# A helical minibinder against a Wellingtonvirus ParB/Sulfiredoxin domain-containing protein

Target sequence, possibly a single domain of the protein: MSQSELAAYAESYRSDNNDGSEFFFPAHEGHWEERVLHPSDFSDLWSTSAEAREYLEAEIRMRVKDELPHADFVDMLRHGVKCAVIATCINGRYRLWDGHHRVATAIIRNEPITAVVGYRCLSQVI

Starting binder, 64 residues: SKEELVEAYMKAFKRIFKRLKKQGDYVNIEQVVNFATKKLKEVLGNEYSKKEIKRYVKREVEKL

Structure prediction before any mutation:
Amino acid sequence: MSQSELAAYAESYRSDNNDGSEFFFPAHEGHWEERVLHPSDFSDLWSTSAEAREYLEAEIRMRVKDELPHADFVDMLRHGVKCAVIATCINGRYRLWDGHHRVATAIIRNEPITAVVGYRCLSQVI
Amino acid sequence: SKEELVEAYMKAFKRIFKRLKKQGDYVNIEQVVNFATKKLKEVLGNEYSKKEIKRYVKREVEKL
């Protein structure tokens, strides 16, 4: 995918997670690339399988309580993650724009994480 | 119940906060506080503001 295609795709998920931090910048201001990441890259959130499992259990309880579908979470745990997550990286730290269940699942399964990763550019357009 | 959901999320986040406090990683603690606040806002809806929820989460972190 081109830079503009990756940026447009990522931008669609930015507003849902905007907490005012520098990790949530307009996608066109970033350089985007497709990468394979590892569970340790997200150890800021979940450093162990147990931490990831507790998070997913809470997520499942919320979906059940709201009567929303949750079969996809069980399917990911059984069969692995199929879709790329979206993240930004600043000084070697990652923040997810989308894919928290997928990252937690990958940590539980100890497997690679396919990602679209953005890096903020100081000089984006001349 | 909403209370049970708040308890479930806080149990999960407190395990993370305990680790981060032990490591002295206060930059990462703030990022996880923001994430926890987002998740609790989704549970609690309009009953509490984001600021009120964040204050609660920070107080729980201080207790650890």

The site centred on a target helix in which acidic Glu51, Glu54 and Glu59 lay among Tyr55, Ala58 and Met62. Nearby, target Ser43 to Ser47 offered backbone and side-chain hydrogen bonds. The binder met this surface with its first two helices and the loop between them.

Structures and binding outcomes here were all predictions, unsupported by measured affinities. Every substitution was made in the binder, and each trial was compared with the running best, initially the starting design.

## Helix 1 and the acidic surface

Trial 1, Ala8Leu/Ala12Val/Val27Glu, was inferior by the score. Leu8 added packing against target Arg61, Val12 reached target Tyr55, and Glu27 grazed target Phe23. Binder Asn34 gained target Asp19, but binder Phe35 lost target Leu45. These mostly added contacts did not explain the decline.

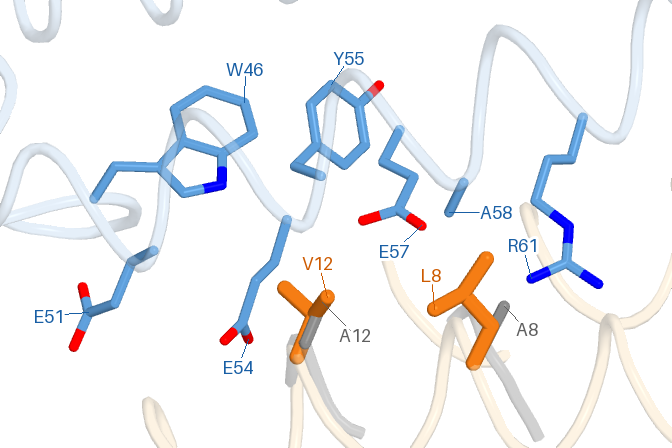
Ala12Val and Ala8Leu beside target Glu54, Tyr55, Ala58 and Arg61, with old side chains gray, new ones orange and target residues blue. Dashes in these pictures mark polar contacts in a single prediction; some don't hold up in repeat predictions, and the text doesn't count them.

In trial 2, Ile16Glu/Arg19Ala was predicted to diminish binding greatly, and no reliable complex emerged. Binder Arg19 had hydrogen-bonded to target Ser47 and the backbone of Ser43 and Leu45, while forming a salt bridge with Glu51. Alanine could do none of this, and Glu16 probably brought a repelling charge to where Ile16 had touched target Glu51.

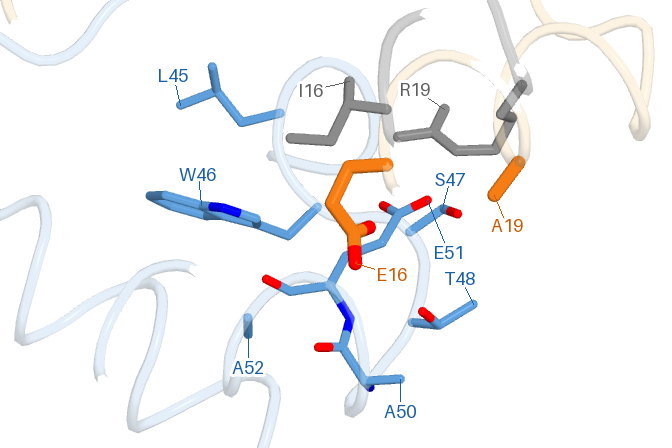
Ile16Glu/Arg19Ala overlaid on the earlier pose, near target Leu45, Ser47 and Glu51.

Arg15Thr/Ile16Tyr/Arg19Lys, trial 3, was far inferior by the score and left the binder's placement uncertain. Threonine could not replace Arg15's salt bridge to target Glu54. Lys19 kept a positive charge but lacked arginine's flat guanidinium group, which can donate hydrogen bonds across a wider span.

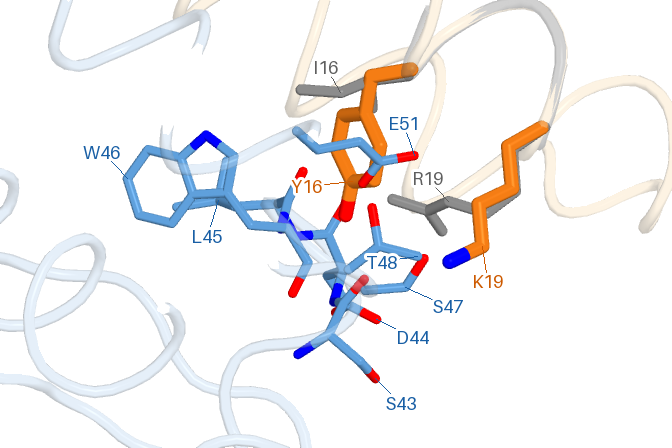
Arg19Lys and Ile16Tyr on the earlier pose, near target Ser43, Leu45 and Glu51.

Trial 4 introduced Tyr9Leu/Arg15Gln, predicted to diminish binding sharply. Tyr9 had rested against target Ala58, Glu59 and Met62 and hydrogen-bonded to Glu59; Leu9 made no lasting contact. Neutral Gln15 only brushed target Glu51 and Glu54. Binder Asn28 also lost its backbone bond to target Asp44, and Phe35 its contact with target Leu45, suggesting wider loosening.

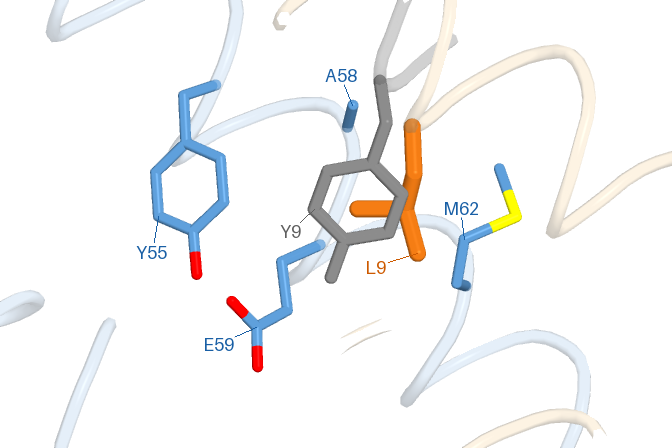
Tyr9Leu facing target Tyr55, Ala58, Glu59 and Met62.

## Both helices along the target helix

By the score, trial 5, Ala12Tyr/Lys38Leu/Lys39Met, was much inferior. Without a dependable complex, the causes could only be inferred: tyrosine may have crowded the space Ala12 occupied beside target Glu54, and methionine could not keep Lys39's salt bridge to target Glu59. Lys38 had touched target Asn17.

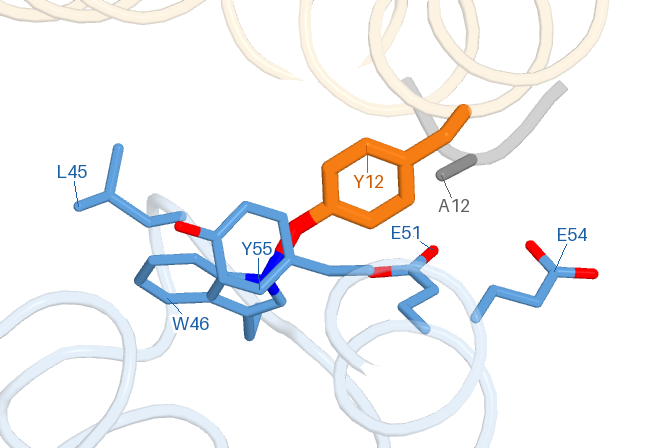
Ala12Tyr among target Trp46, Glu51, Glu54 and Tyr55.

Tyr9Phe/Arg15Lys was predicted to diminish binding severely in trial 6, with no trustworthy docking. Lysine retained the charge facing target Glu54, whereas phenylalanine lacked the hydroxyl for bonding to target Glu59. That hydroxyl was a plausible cause, though it was not tested alone.

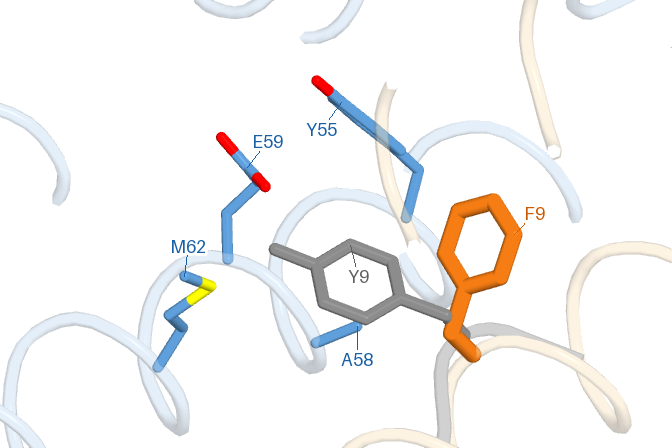
Tyr9Phe superimposed on the earlier pose, beside target Glu59 and Met62.

Trial 7, Tyr9Lys/Leu20Asn, proved far inferior by the score, and its geometry was unresolved. Lysine might have paired with target Glu59, but probably could not replace the ring's packing against target Ala58 and Met62. Leu20 had only skimmed target Asp44.

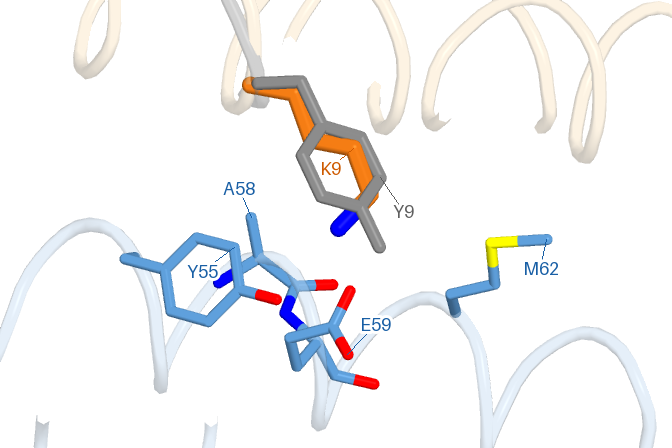
Tyr9Lys on the earlier pose, facing target Ala58, Glu59 and Met62.

In trial 8, Glu42Arg/Val43Ile was predicted to diminish binding heavily. On helix 2, Val43 had leaned on target Met62, which Glu42 scarcely reached. The pair reversed a charge and added bulk there, but no convincing complex remained to show which mattered.

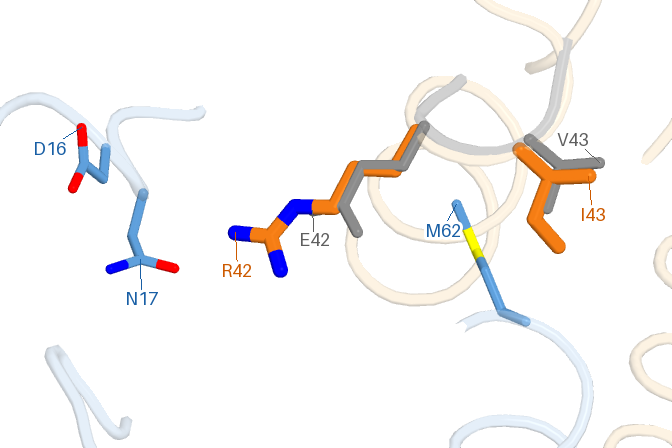
Glu42Arg/Val43Ile on the earlier pose, with target Asp16, Asn17 and Met62.

Leu5Glu/Ala8Asn/Tyr9Trp made trial 9 greatly inferior by the score, with no settled binding mode. Leu5 had nestled against target Arg61, Met62 and Lys65, and Ala8 against target Ala58. Polar replacements probably suited these carbon-rich surfaces poorly, and tryptophan may not have reproduced Tyr9's bond to target Glu59.

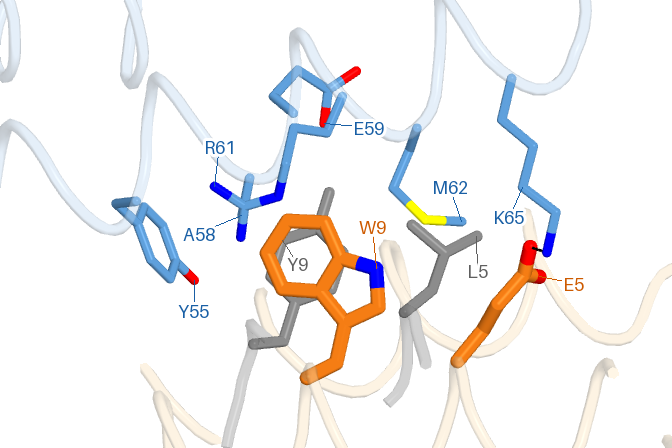
Tyr9Trp and Leu5Glu near target Glu59, Arg61, Met62 and Lys65.

Trial 10, Arg15His/Val43Leu, was predicted to diminish binding substantially, and the binder could not be placed reliably. Histidine, shorter and mostly neutral, was unlikely to preserve the salt bridge to target Glu54. Leucine also changed the shape presented to target Met62.

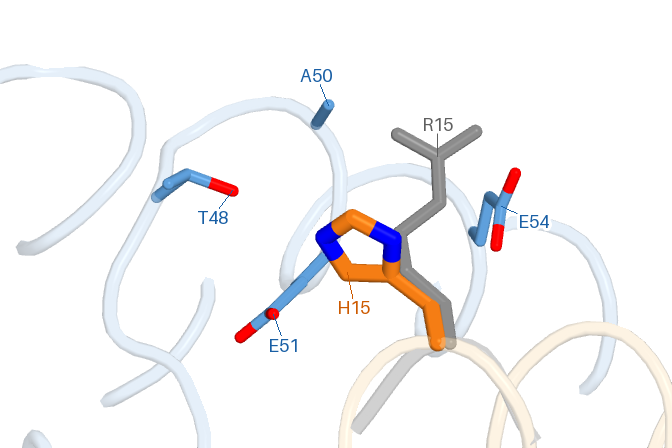
Arg15His overlaid on the earlier pose, near target Glu51 and Glu54.

For trial 11, Arg19His/Phe35Tyr came out far inferior by the score, without a credible pose. Histidine probably could not span Arg19's hydrogen-bond network. Tyrosine added a hydroxyl where Phe35 had lain against target Leu45, Tyr55 and His100, potentially burying a polar group without a partner.

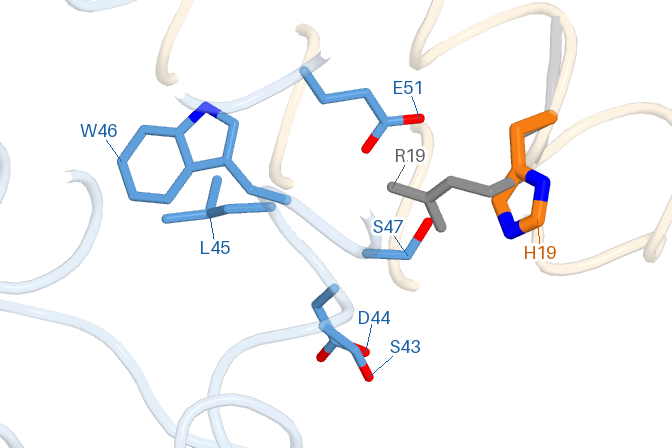
Arg19His on the earlier pose, beside target Ser43, Leu45, Ser47 and Glu51.

Ala12Pro/Glu42Arg, trial 12, was predicted to diminish binding steeply and gave no dependable interface. Proline lacks the backbone hydrogen that sustains a helix, so it may have distorted helix 1 opposite target Glu54. The charge reversal near target Met62, shared with trial 8, could also have contributed.

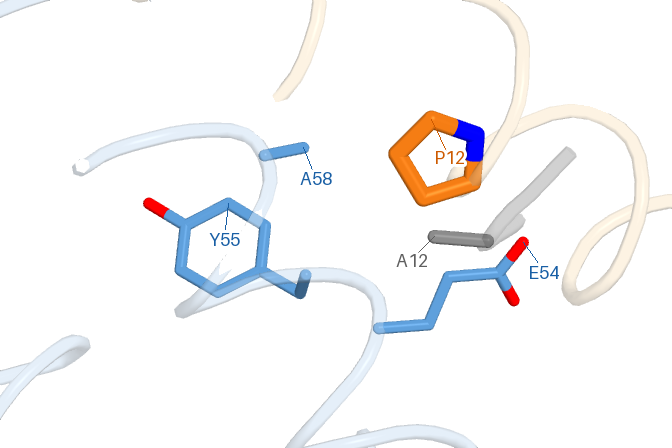
Ala12Pro opposite target Glu54, Tyr55 and Ala58.

## The end of helix 1 and the connecting loop

Trial 13 paired Arg15Tyr/Arg19Phe and was much inferior by the score. Neither ring could supply the arginines' salt bridges to target Glu54 and Glu51. The complex became uncertain, suggesting that aromatic bulk was a poor exchange for charge on this acidic patch.

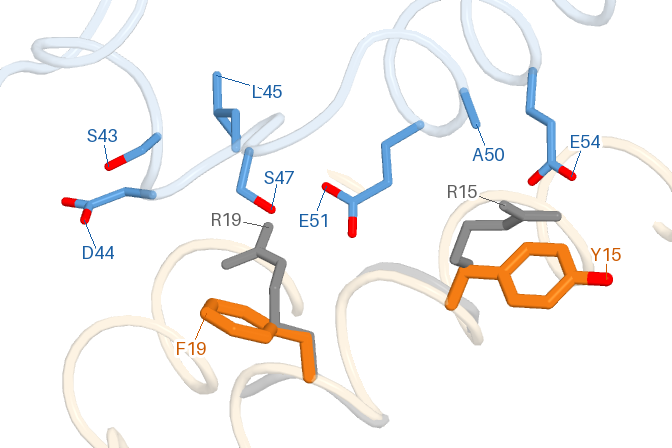
Arg19Phe and Arg15Tyr on the earlier pose, near target Ser47, Glu51 and Glu54.

In trial 14, Arg19Ala/Asp25Gly was predicted to diminish binding greatly, leaving no clear placement. Binder Asp25 had formed a salt bridge with target Arg93 while sitting near like-charged target Asp44. Any relief from that repulsion apparently failed to offset removing the bridge and Arg19's network.

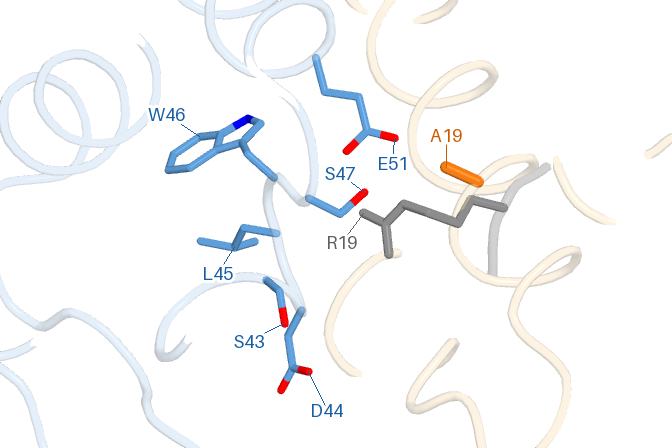
Arg19Ala superimposed on the earlier pose, beside target Ser43, Leu45 and Glu51.

Ser1Glu/Leu20Val/Asp25Leu left trial 15 far inferior by the score. Ser1 and Leu20 had made only glancing contacts, with target Lys65 and Asp44 respectively. Losing Asp25's charge or placing helix-disfavoring valine at position 20 might have mattered, but the modelled complex was too uncertain to tell.

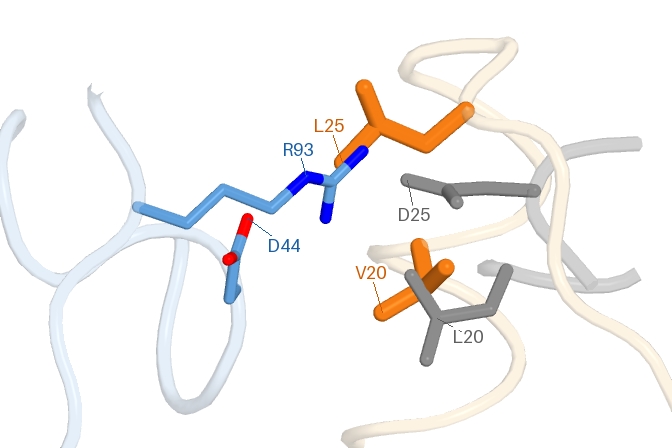
Asp25Leu and Leu20Val on the earlier pose, with target Asp44 and Arg93.

## Helix 2 and the surface around target Arg95

Trial 16 applied Arg15Lys/Val27Glu/Val32Lys to the still unchanged starting design and was predicted to boost binding. Val27 had lacked a stable contact, whereas Glu27 hydrogen-bonded to target Ser21 and formed a salt bridge with target Arg95. Lys32 turned marginal contacts into a salt bridge with target Asp44 and packing against Leu45, despite lying near positive Arg95.

Lys15 kept the bridge to target Glu54, now joined by binder Lys11, and binder Asn28 shifted its packing from target Asp44 to Arg95. The added charge pairs plausibly drove the gain, and all three substitutions entered the running best.

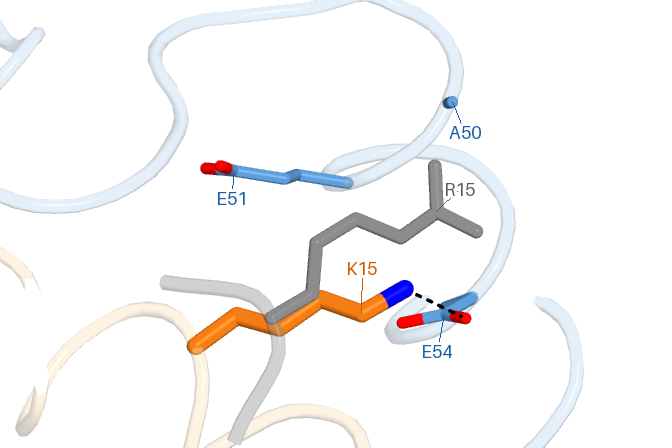
Arg15Lys beside target Ala50, Glu51 and Glu54.

Ala8Leu/Gln31Ile, trial 17, was superior by the score, and both substitutions were carried forward. Leu8 lay against target Glu57, Ala58 and Arg61, where alanine had made little contact. Ile31 gave up glutamine's hydrogen bond to target Arg95, but kept the packing against Phe24 and Arg95 and added Ser21. Binder Asp25 gained a salt bridge to target Arg95, while Lys15 and Glu27 settled against target Glu51 and Phe23 respectively. Together these gains seemed to outweigh the lost bond.

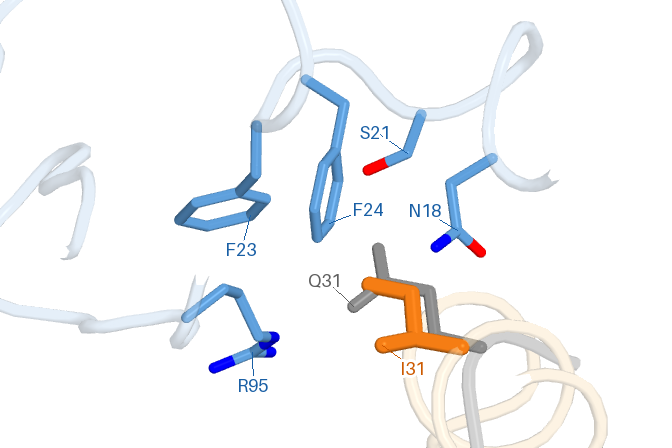
Gln31Ile among target Ser21, Phe23, Phe24 and Arg95.

## Around target Tyr55

In trial 18, Glu30Asn/Lys39Arg/Glu42Gln was predicted to diminish binding sharply, so the running best stood. Arg39 retained the salt bridge to target Glu59 and added a hydrogen bond to Tyr55. Gln42 packed more fully against target Met62, and position 30 still only grazed target Asn18. Binder Ile31 and Asn34 lost their packing with target Ser21 and Asn18 respectively, hinting at a shift in helix 2, but the contacts did not explain so large a drop.

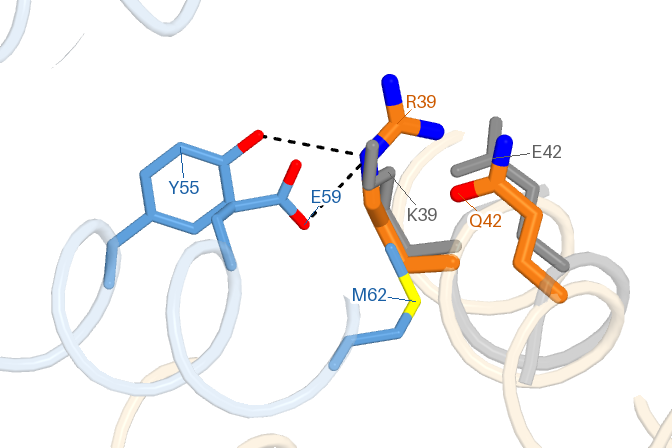
Lys39Arg and Glu42Gln near target Tyr55, Glu59 and Met62.

Trial 19, Leu8Phe/Ala12Val, was predicted to boost binding and became the running best. Phe8 offered a broader side chain to the same target residues, Glu57, Ala58 and Arg61. Val12 extended alanine's contact with target Glu54 to Tyr55, and binder Glu42 now rested against target Met62. Fuller packing was the likely benefit, although Val12 had also appeared in trial 1, so its value may have depended on the accompanying substitutions.

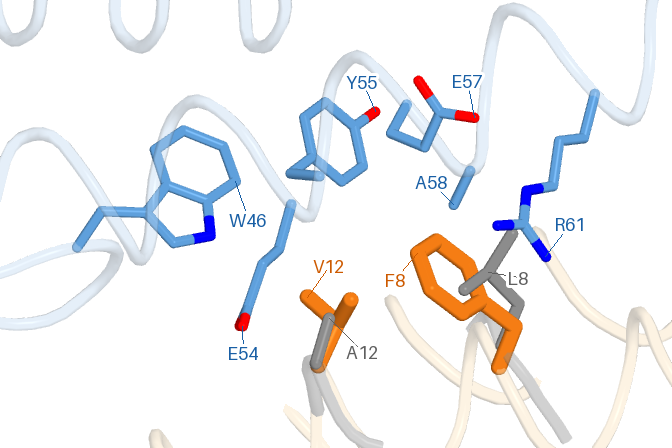
Leu8Phe/Ala12Val facing target Glu54, Tyr55, Glu57, Ala58 and Arg61.

## The whole interface

The overall best came from trial 19. It carried Ala8Phe/Ala12Val/Arg15Lys/Val27Glu/Gln31Ile/Val32Lys, had a confidently predicted interface, and was far superior to the start by the score.

Final binder: SKEELVEFYMKVFKKIFKRLKKQGDYENIEIKVNFATKKLKEVLGNEYSKKEIKRYVKREVEKL

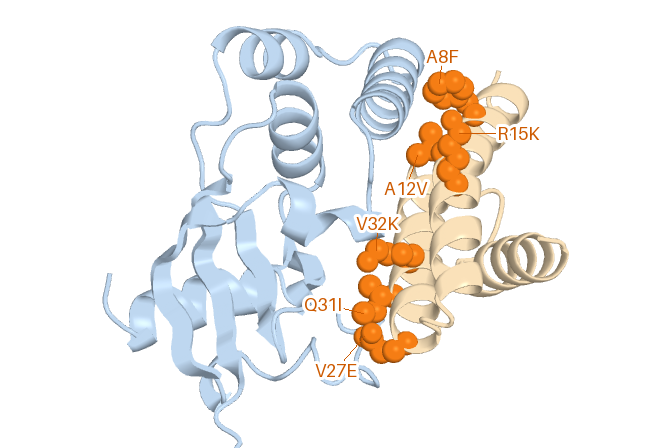
The final complex, with the target pale blue, the binder pale orange and side chains that differ from the start as orange spheres.

Along binder helix 1, the predictions favored nonpolar packing by Leu5, Phe8 and Val12, with Tyr9 supplying both a ring and a hydrogen bond to target Glu59. They also favored positive side chains facing the target's acids: Lys11 and Lys15 at Glu54, Lys32 at Asp44, Lys39 at Glu59, and Arg19 at Glu51 and the nearby backbone. Around target Arg95, the preferred binder offered acidic Asp25 and Glu27, polar Asn28 and nonpolar Ile31. Binder Asn34, Phe35 and Val43 extended the contact along helix 2.

The predictions argued against replacing binder Tyr9 or Arg19, neutralizing position 15 or 25, putting proline or tyrosine at 12, or altering 39, 42 or 43. Because substitutions always came in groups, these preferences describe combinations. The favored ones preserved the polar anchors while adding complementary charges and closer packing around them.